# Shaping a small helical binder to a clostridial PTS protein

An arginine stands out on the surface we are looking at, a positive charge beside a patch rich in methionines and other nonpolar side chains. It belongs to our target, the PTS system enzyme IIBC component from Clostridium, of which this sequence may be a single domain.

The target: MNLIEKDLIFKEDFVSLDQAFKCLSKRFLERGLVKQGYLEALMEREKNYPTGIDLTAVSQEFPNIAIPHTESMYCNVTKVIVIKLERDIVSKDMMNPDKDLNVKYLFMILNKDGGEQSNILAKIMEFATNKENISMLAASDSLDSIYDVVNKLNA

Our starting binder, a miniprotein of 79 residues: GKKEEVEKVVEEFIEAVESGKEEESFEEKIEELAEKLSKILGMPKDYVYYQAILLYLLMRDESYEDIKKGMIELFSNML

Co-folded model of the target and the binder:
């Protein structure tokens, strides 16, 4: 499965998840990746079922991430969209929803088929807990260089 | 109660994974776990699936007994 596409990699300076979702959902809709209603569904899902992941529990140097997603009925593709944030934004912890996390990367999951087609989270976790991957991501300033690193999720 | 249902479903999952006797793959076993927990918890199946996968991965070096306890604690706190 080819989860990562070069034109689905972004470097952004969002100040909040709300801003990120509003901006990105418009792009996804314009590209035909999602259906009408996606933004509202995504925001409602994250509010009720937050997706922040505390990777500092694995090692202090690992940046936190989030995996925002919503129902398959709103998706036209199965892809992971990767956003490198210029500044960390706040997300709630998926395993402890009362806890705030500062997240550096968004791995937004679109899954059109419903249920689980592949171990997408396992691929993301293997990638995001590898010190060399994180070091290379931190050093990557261009979309091409970011893609070269995250394309490992396709392997 | 619902806590006891969570404990039973998690225990059955861990026993199935630990035994390795069943024809079902790990992915099929954890999807079944997520389906059962989703109904007990009233939460979306794919969200429960991601929580279960995440906990299993974070505890991959722990004993099956500790993974079981971790899953029961996680999902009981979601009730």
């Amino acid at each position: 499965m080819n989860l990562i596409e070069k034109d689905l990699i972004f470097k952004e300076d969002f100040v909040s998840l709300d801003q990120a979702f509003k901006c990105l959902s418009k792009r996804f809709l314009e590209r035909g990746l999602v259906k009408q209603g996606y933004l509202e569904a995504l925001m409602e899902r994250e509010k009720n079922y937050p997706t922040g992941i505390d990777l500092t529990a694995v090692s202090q140097e690992f940046p936190n991430i989030a995996i925002p997603h919503t129902e398959s009925m709103y998706c036209n593709v199965t892809k992971v969209i990767v956003i490198k944030l210029e500044r960390d934004i706040v997300s709630k912890d998926m395993m402890n929803p009362d806890k705030d996390l500062n997240v550096k990367y968004l791995f937004m999951i679109l899954n059109k088929d419903g249920g689980e087609q592949s171990n997408i989270l396992a691929k993301i976790m293997e990638f995001a807990t590898n010190k060399e991957n994180i070091s290379m991501l931190a050093a990557s300033d261009s979309l091409d260089s970011i893609y070269d690193v995250v394309n490992k999720l396709n392997a | 109660g619902k806590k006891e249902e969570v404990e039973k479903v998690v225990e059955e999952f861990i026993e199935a994974v630990e035994s390795g006797k069943e024809e079902e793959s790990f992915e099929e076993k954890i999807e079944e776990l997520a389906e059962k927990l989703s109904k007990i918890l009233g939460m979306p199946k794919d969200y429960v699936y991601y929580q279960a996968i995440l906990l299993y991965l974070l505890m991959r070096d722990e004993s099956y007994e500790d993974i079981k306890k971790g899953m029961i604690e996680l999902f009981s706190n979601m009730l």

Every structure and every effect on binding here is a computer prediction, and none is a measurement.

That arginine is the target's R45, and it forms a salt bridge with the binder's D46. Most of the binder's starting contacts come from its third helix. Substitutions are always in the binder, and we compare each variant with the working design, the best one so far.

## 1. Y47→Q

The Y47→Q variant is predicted to bind far more weakly than the starting design. In helix 3, the tyrosine lies against the target's Y49, P50 and M94 and hydrogen-bonds to the P50 backbone. Glutamine keeps only the target's Y49, and several contacts elsewhere disappear, including binder M78 with target P97. The broad ring seems to help seat this version of the binder, so we keep it.

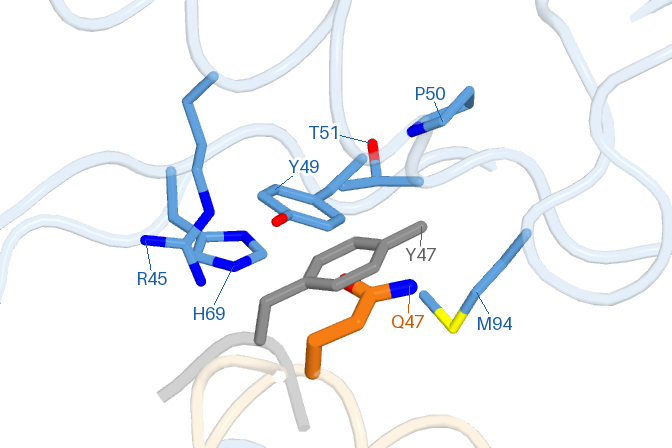
Y47→Q near the target's Y49, P50 and M94, with the old side chain in gray, the new one in orange and target residues in blue. Here and below, any dashes link polar atoms that lie close in one sampled model; some don't hold up in repeat predictions, and the text doesn't count them.

## 2. E11→D and L54→F

Modelling E11→D with L54→F suggests poorer binding. Position 11, in helix 1, has no lasting contact either way. In helix 3, phenylalanine keeps leucine's partners, the target's I53, M95 and M125, and adds M94 and T129. Elsewhere, some contacts form while others go, including binder Y47's hydrogen bond. The larger ring may shift its neighbours, but we cannot separate the two substitutions. Neither is kept.

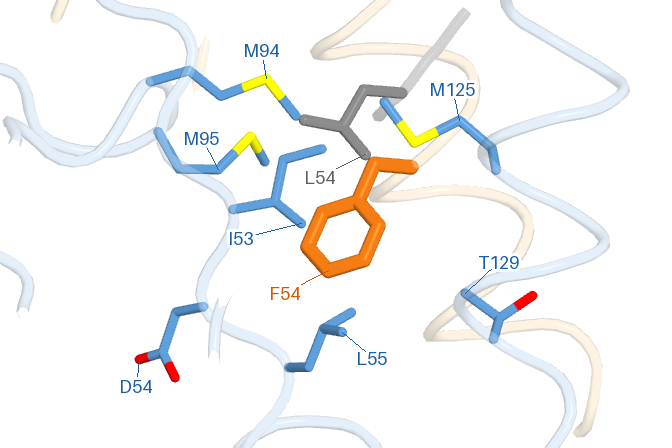
L54→F among the target's I53, M94, M95, M125 and T129.

## 3. Y49→F

Against the working design, Y49→F roughly ties on predicted affinity. Without its hydroxyl, this helix 3 ring moves from the target's E116 to Q117 and S118, and binder Y50 loses touch with target I109. The hydroxyl appears to contribute little here. The working design stands.

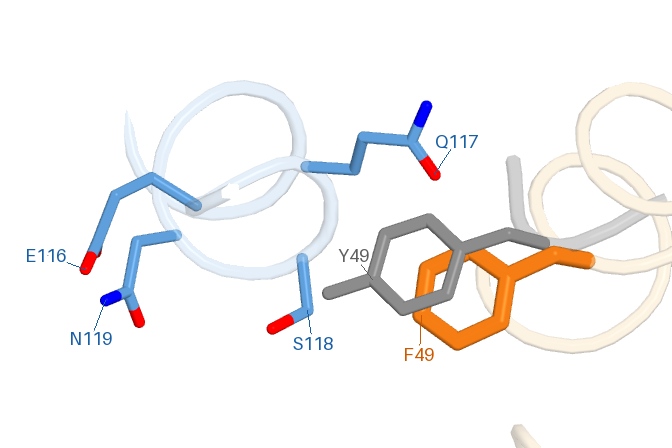
Y49→F beside the target's E116, Q117 and S118.

## 4. D46→A

The computed verdict on D46→A is a large loss. Aspartate, early in helix 3, pairs its negative charge with the target's R45, which alanine cannot do. The variant has no reliable predicted placement, so we cannot describe new contacts. The salt bridge probably helps anchor the binder, and aspartate stays.

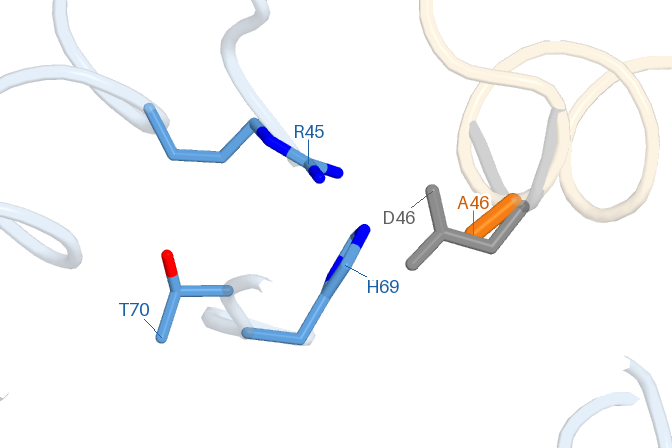
D46→A, with the variant overlaid on the earlier design's pose, near the target's R45, H69 and T70.

## 5. Y49→F, Y50→L and I53→F

With Y49→F, Y50→L and I53→F together, we expect a more stable complex. All three sit in helix 3. The binder's F49 leaves target E116 for S118, L121 and A122. Leucine at 50 keeps the target's I67 and L121, trading H69 and I109 for M94 and M125. Phenylalanine at 53 moves from target L121 to A122, M125 and E126. Binder D46 also gains a hydrogen bond to target Q117.

A smaller central residue flanked by two rings plausibly fits this largely nonpolar surface better, though the credit belongs to the set. This becomes the working design.

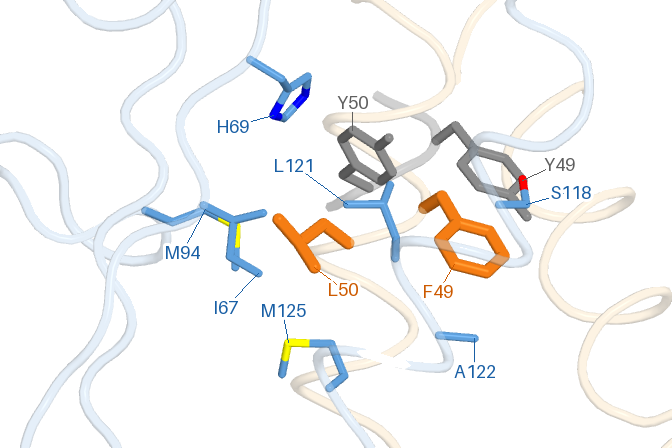
Y50→L and Y49→F with the target's I67, M94, S118, L121, A122 and M125.

## 6. D46→H and R60→M

The interaction made by the D46→H, R60→M variant is predicted to weaken sharply. Histidine contacts the target's Q117, S118 and L121 and hydrogen-bonds to S118, but the R45 salt bridge is gone. In a binder loop, R60 only grazes target T129, and methionine finds no regular partner. The missing charge is the likelier cause, given what alanine does at 46. We keep neither substitution.

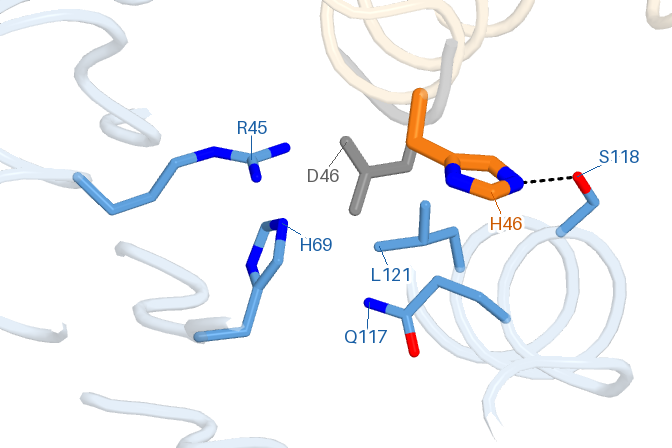
D46→H near the target's R45, Q117, S118 and L121.

## 7. Y47→Q and M78→F

Modelling Y47→Q with M78→F suggests better binding. In the working design, binder Y47 touches the target's Y49 and M94 and hydrogen-bonds to the M94 backbone. Glutamine keeps the first contact and bonds to the P50 backbone instead. In helix 4, M78 has no steady partner, whereas phenylalanine reaches target P97, and aromatic rings often sit well against proline. Binder L57 also picks up target T129.

Notice that Y47→Q fares badly in variant 1, so its surroundings seem to matter. We cannot divide the credit here, and both substitutions go forward.

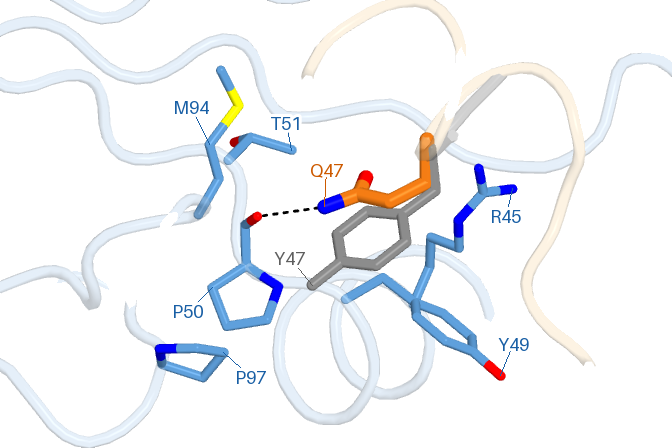
Y47→Q beside the target's Y49, P50 and M94.

## 8. P44→A, D46→E and F49→Y

Against the working design, the P44→A, D46→E, F49→Y variant loses heavily on predicted affinity. In the loop before helix 3, alanine keeps proline's contact with target Y49 but loses R45. Glutamate, despite its charge, holds neither the R45 salt bridge nor aspartate's hydrogen bonds to target H69 and Q117. Tyrosine merely brushes target S118, leaving L121 and A122. Side-chain length may matter at 46, but any of the three could contribute. All are dropped.

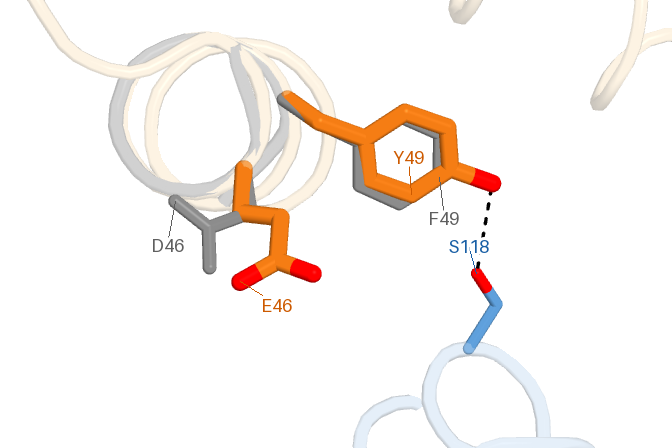
D46→E and F49→Y near the target's S118, with the old binder overlaid on the new pose.

## 9. L54→F

The computed verdict on L54→F is a gain. Leucine already touches the target's I53, M94, M95 and M125. Phenylalanine keeps them and extends to the target's L55 and T129, presumably filling this nonpolar hollow more completely.

The same substitution is part of the loss in variant 2, where the neighbours differ and E11→D comes along. Here it acts alone, and it joins the working design.

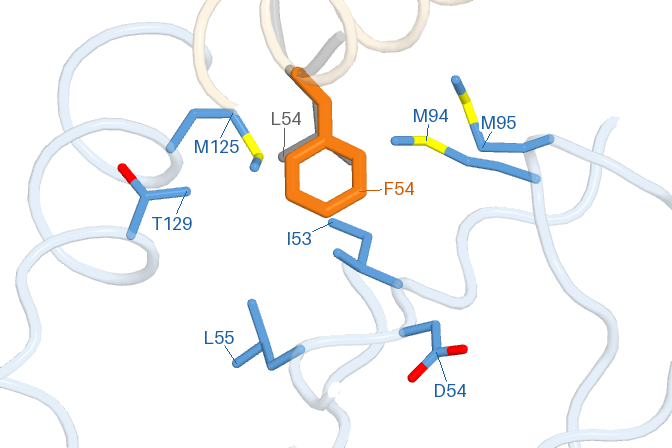
L54→F among the target's I53, L55, M94, M95, M125 and T129.

## 10. F54→E

With F54→E, we expect a less stable complex. Glutamate still touches the target's M94, M95 and M125 but gives up I53, L55 and T129. It covers less surface and puts a charge among methionines, which probably costs it water without supplying a partner. Phenylalanine stays.

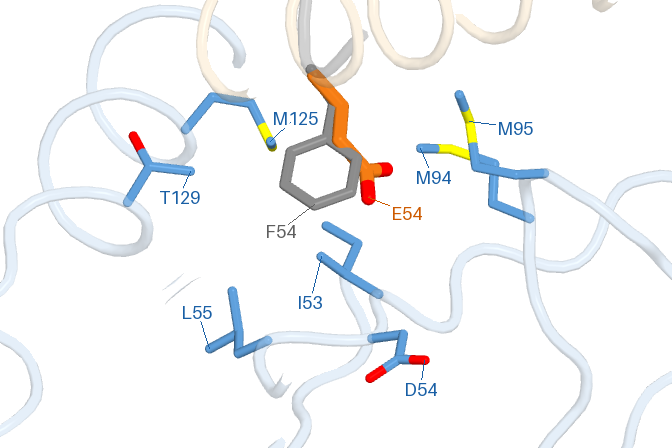
F54→E among the target's I53, L55, M94, M95 and M125.

## 11. M43→Y, F49→I and F78→M

The interaction made by the M43→Y, F49→I, F78→M variant is predicted to be much weaker. At loop position 43, tyrosine touches target Y49 just as methionine does. Isoleucine at 49 keeps target S118 and L121 but loses A122, and methionine at 78 lets go of P97. Meanwhile binder E27, in helix 2, loses its hydrogen bond to the target's N119 backbone and sits near the like-charged E126. Lost packing and repulsion may both contribute. Nothing is carried forward.

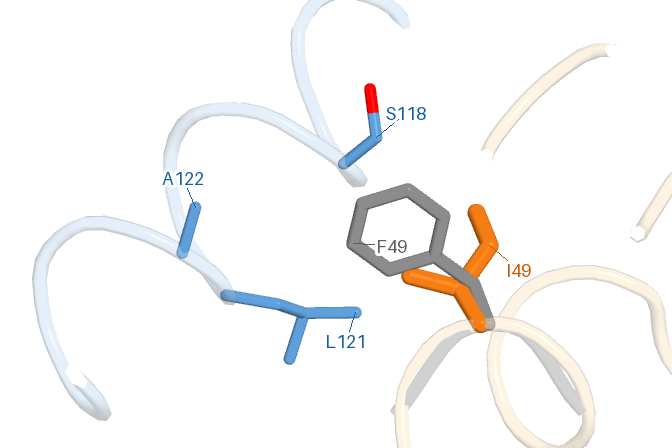
F49→I against the target's S118, L121 and A122.

## 12. F78→Y

Modelling F78→Y suggests poorer binding. Phenylalanine rests on the target's P97, while tyrosine loses that contact and only skims M94. The added hydroxyl may need room or a polar partner that this spot does not offer. We keep phenylalanine.

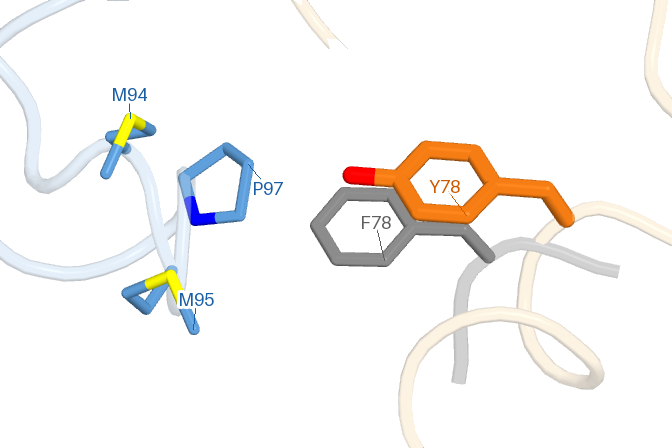
F78→Y near the target's M94, M95 and P97.

## 13. Q51→I, F54→H and S76→Q

Against the working design, the Q51→I, F54→H, S76→Q variant falls far behind on predicted affinity. In helix 3, isoleucine keeps glutamine's packing with the target's M94 and M95 but cannot hydrogen-bond to the M94 backbone. Histidine, smaller and more polar than phenylalanine, loses the target's L55, M94 and T129. Position 76, in helix 4, makes no lasting contact either way. A poorly filled hollow at 54 is one plausible cause, though it is not isolated. The working design stands.

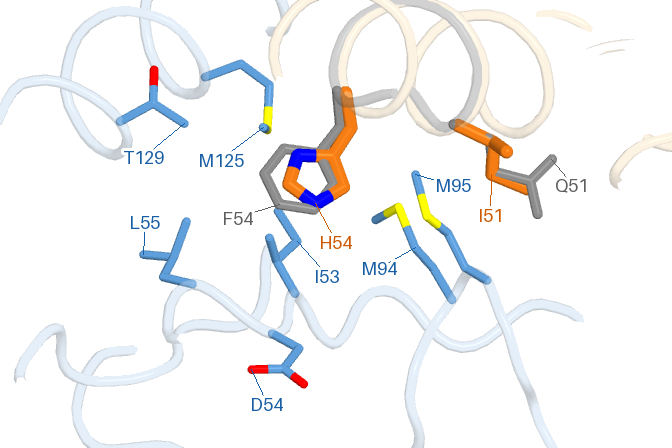
F54→H and Q51→I with the target's I53, L55, M94, M95, M125 and T129.

## 14. F49→W, L55→Y and L58→W

The computed verdict on F49→W, L55→Y and L58→W together is a loss. These larger helix 3 residues find no new partners. W49 keeps the target's S118, L121 and A122, Y55 keeps M95, and W58 keeps A57 but loses V58. Binder E31 gains a hydrogen bond to target S118, but binder E27 and F53 lose target N119 and A122, respectively. The bulk may disturb the fit, and we keep none of it.

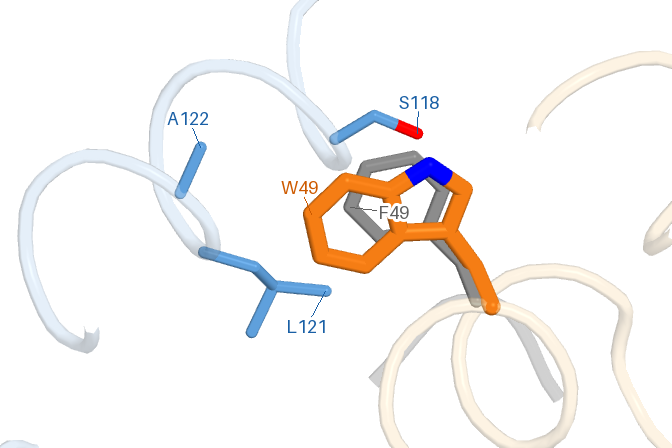
F49→W against the target's S118, L121 and A122.

## 15. Q51→I

With Q51→I, we expect a complex about as stable as before. The hydrogen bond to the target's M94 backbone goes, packing on M94 and M95 remains, and binder F78 gains contact with M95. That bond seems dispensable, which points toward the other substitutions in variant 13, or their combination with this one. Glutamine stays.

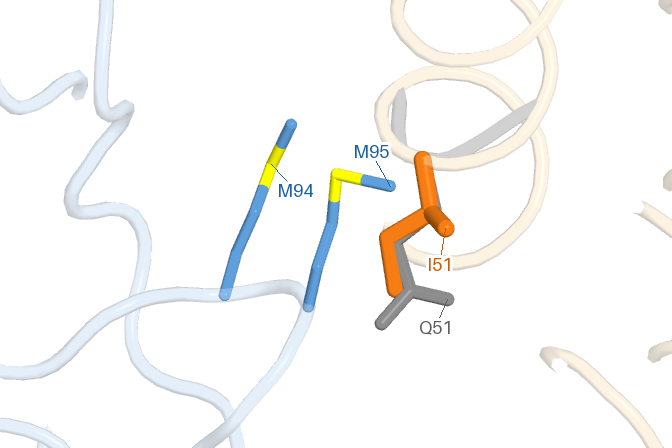
Q51→I beside the target's M94 and M95.

## 16. Q47→M

The interaction made by the Q47→M variant keeps roughly the same predicted strength. Methionine gives up the target's Y49 and the P50 backbone hydrogen bond, and lies against T51 instead. The new packing may offset what is lost. The working design is unchanged.

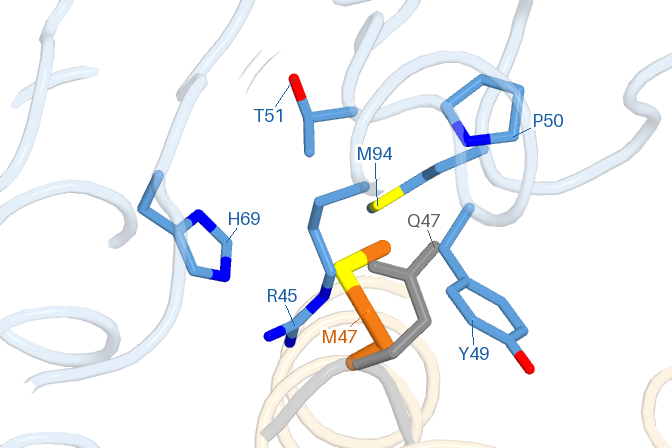
Q47→M near the target's Y49, P50 and T51.

## What this target wants from a binder

The best design is variant 9, which carries Y47→Q, Y49→F, Y50→L, I53→F, L54→F and M78→F. It is predicted to bind far better than the start, and its interface is modelled with confidence.

Its sequence: GKKEEVEKVVEEFIEAVESGKEEESFEEKIEELAEKLSKILGMPKDQVFLQAFFLYLLMRDESYEDIKKGMIELFSNFL

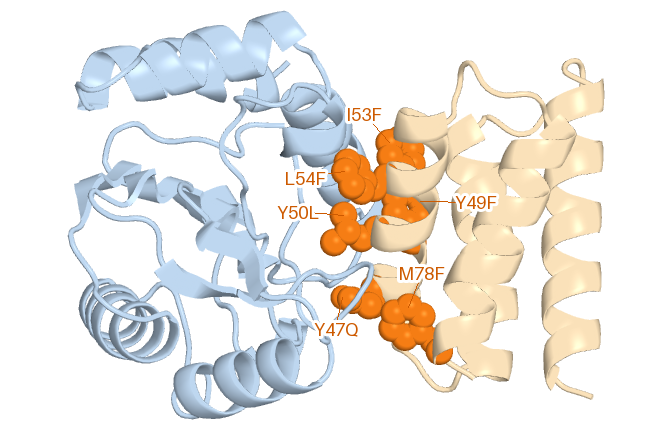
The whole final complex, with the target in pale blue, the binder in pale orange and side chains that differ from the start as orange spheres.

The predictions favor aspartate at binder position 46, paired with the target's R45 and hydrogen-bonded to H69 and Q117. Every variant that replaces it fares far worse, although only alanine is tried alone.

Beside that anchor, they favor a fitted nonpolar face on helix 3. Binder F49, L50 and F53, which succeed as a group, cover the target's surface around L121, A122 and M125. Binder F54 fills the hollow lined by the target's I53, L55 and methionines, and from helix 4, F78 rests on target P97. Once that face is in place, there is some freedom: glutamine or methionine serves at 47, and glutamine or isoleucine at 51.

The predictions argue against losing the salt bridge, putting an acid at 54 or adding a hydroxyl at 78. Histidine at 54 and bulkier rings at 49, 55 and 58 also look unpromising, though we see them only in combinations. And since Y47→Q and L54→F each appear in both a predicted loss and a predicted gain, a side chain is best judged together with its neighbours.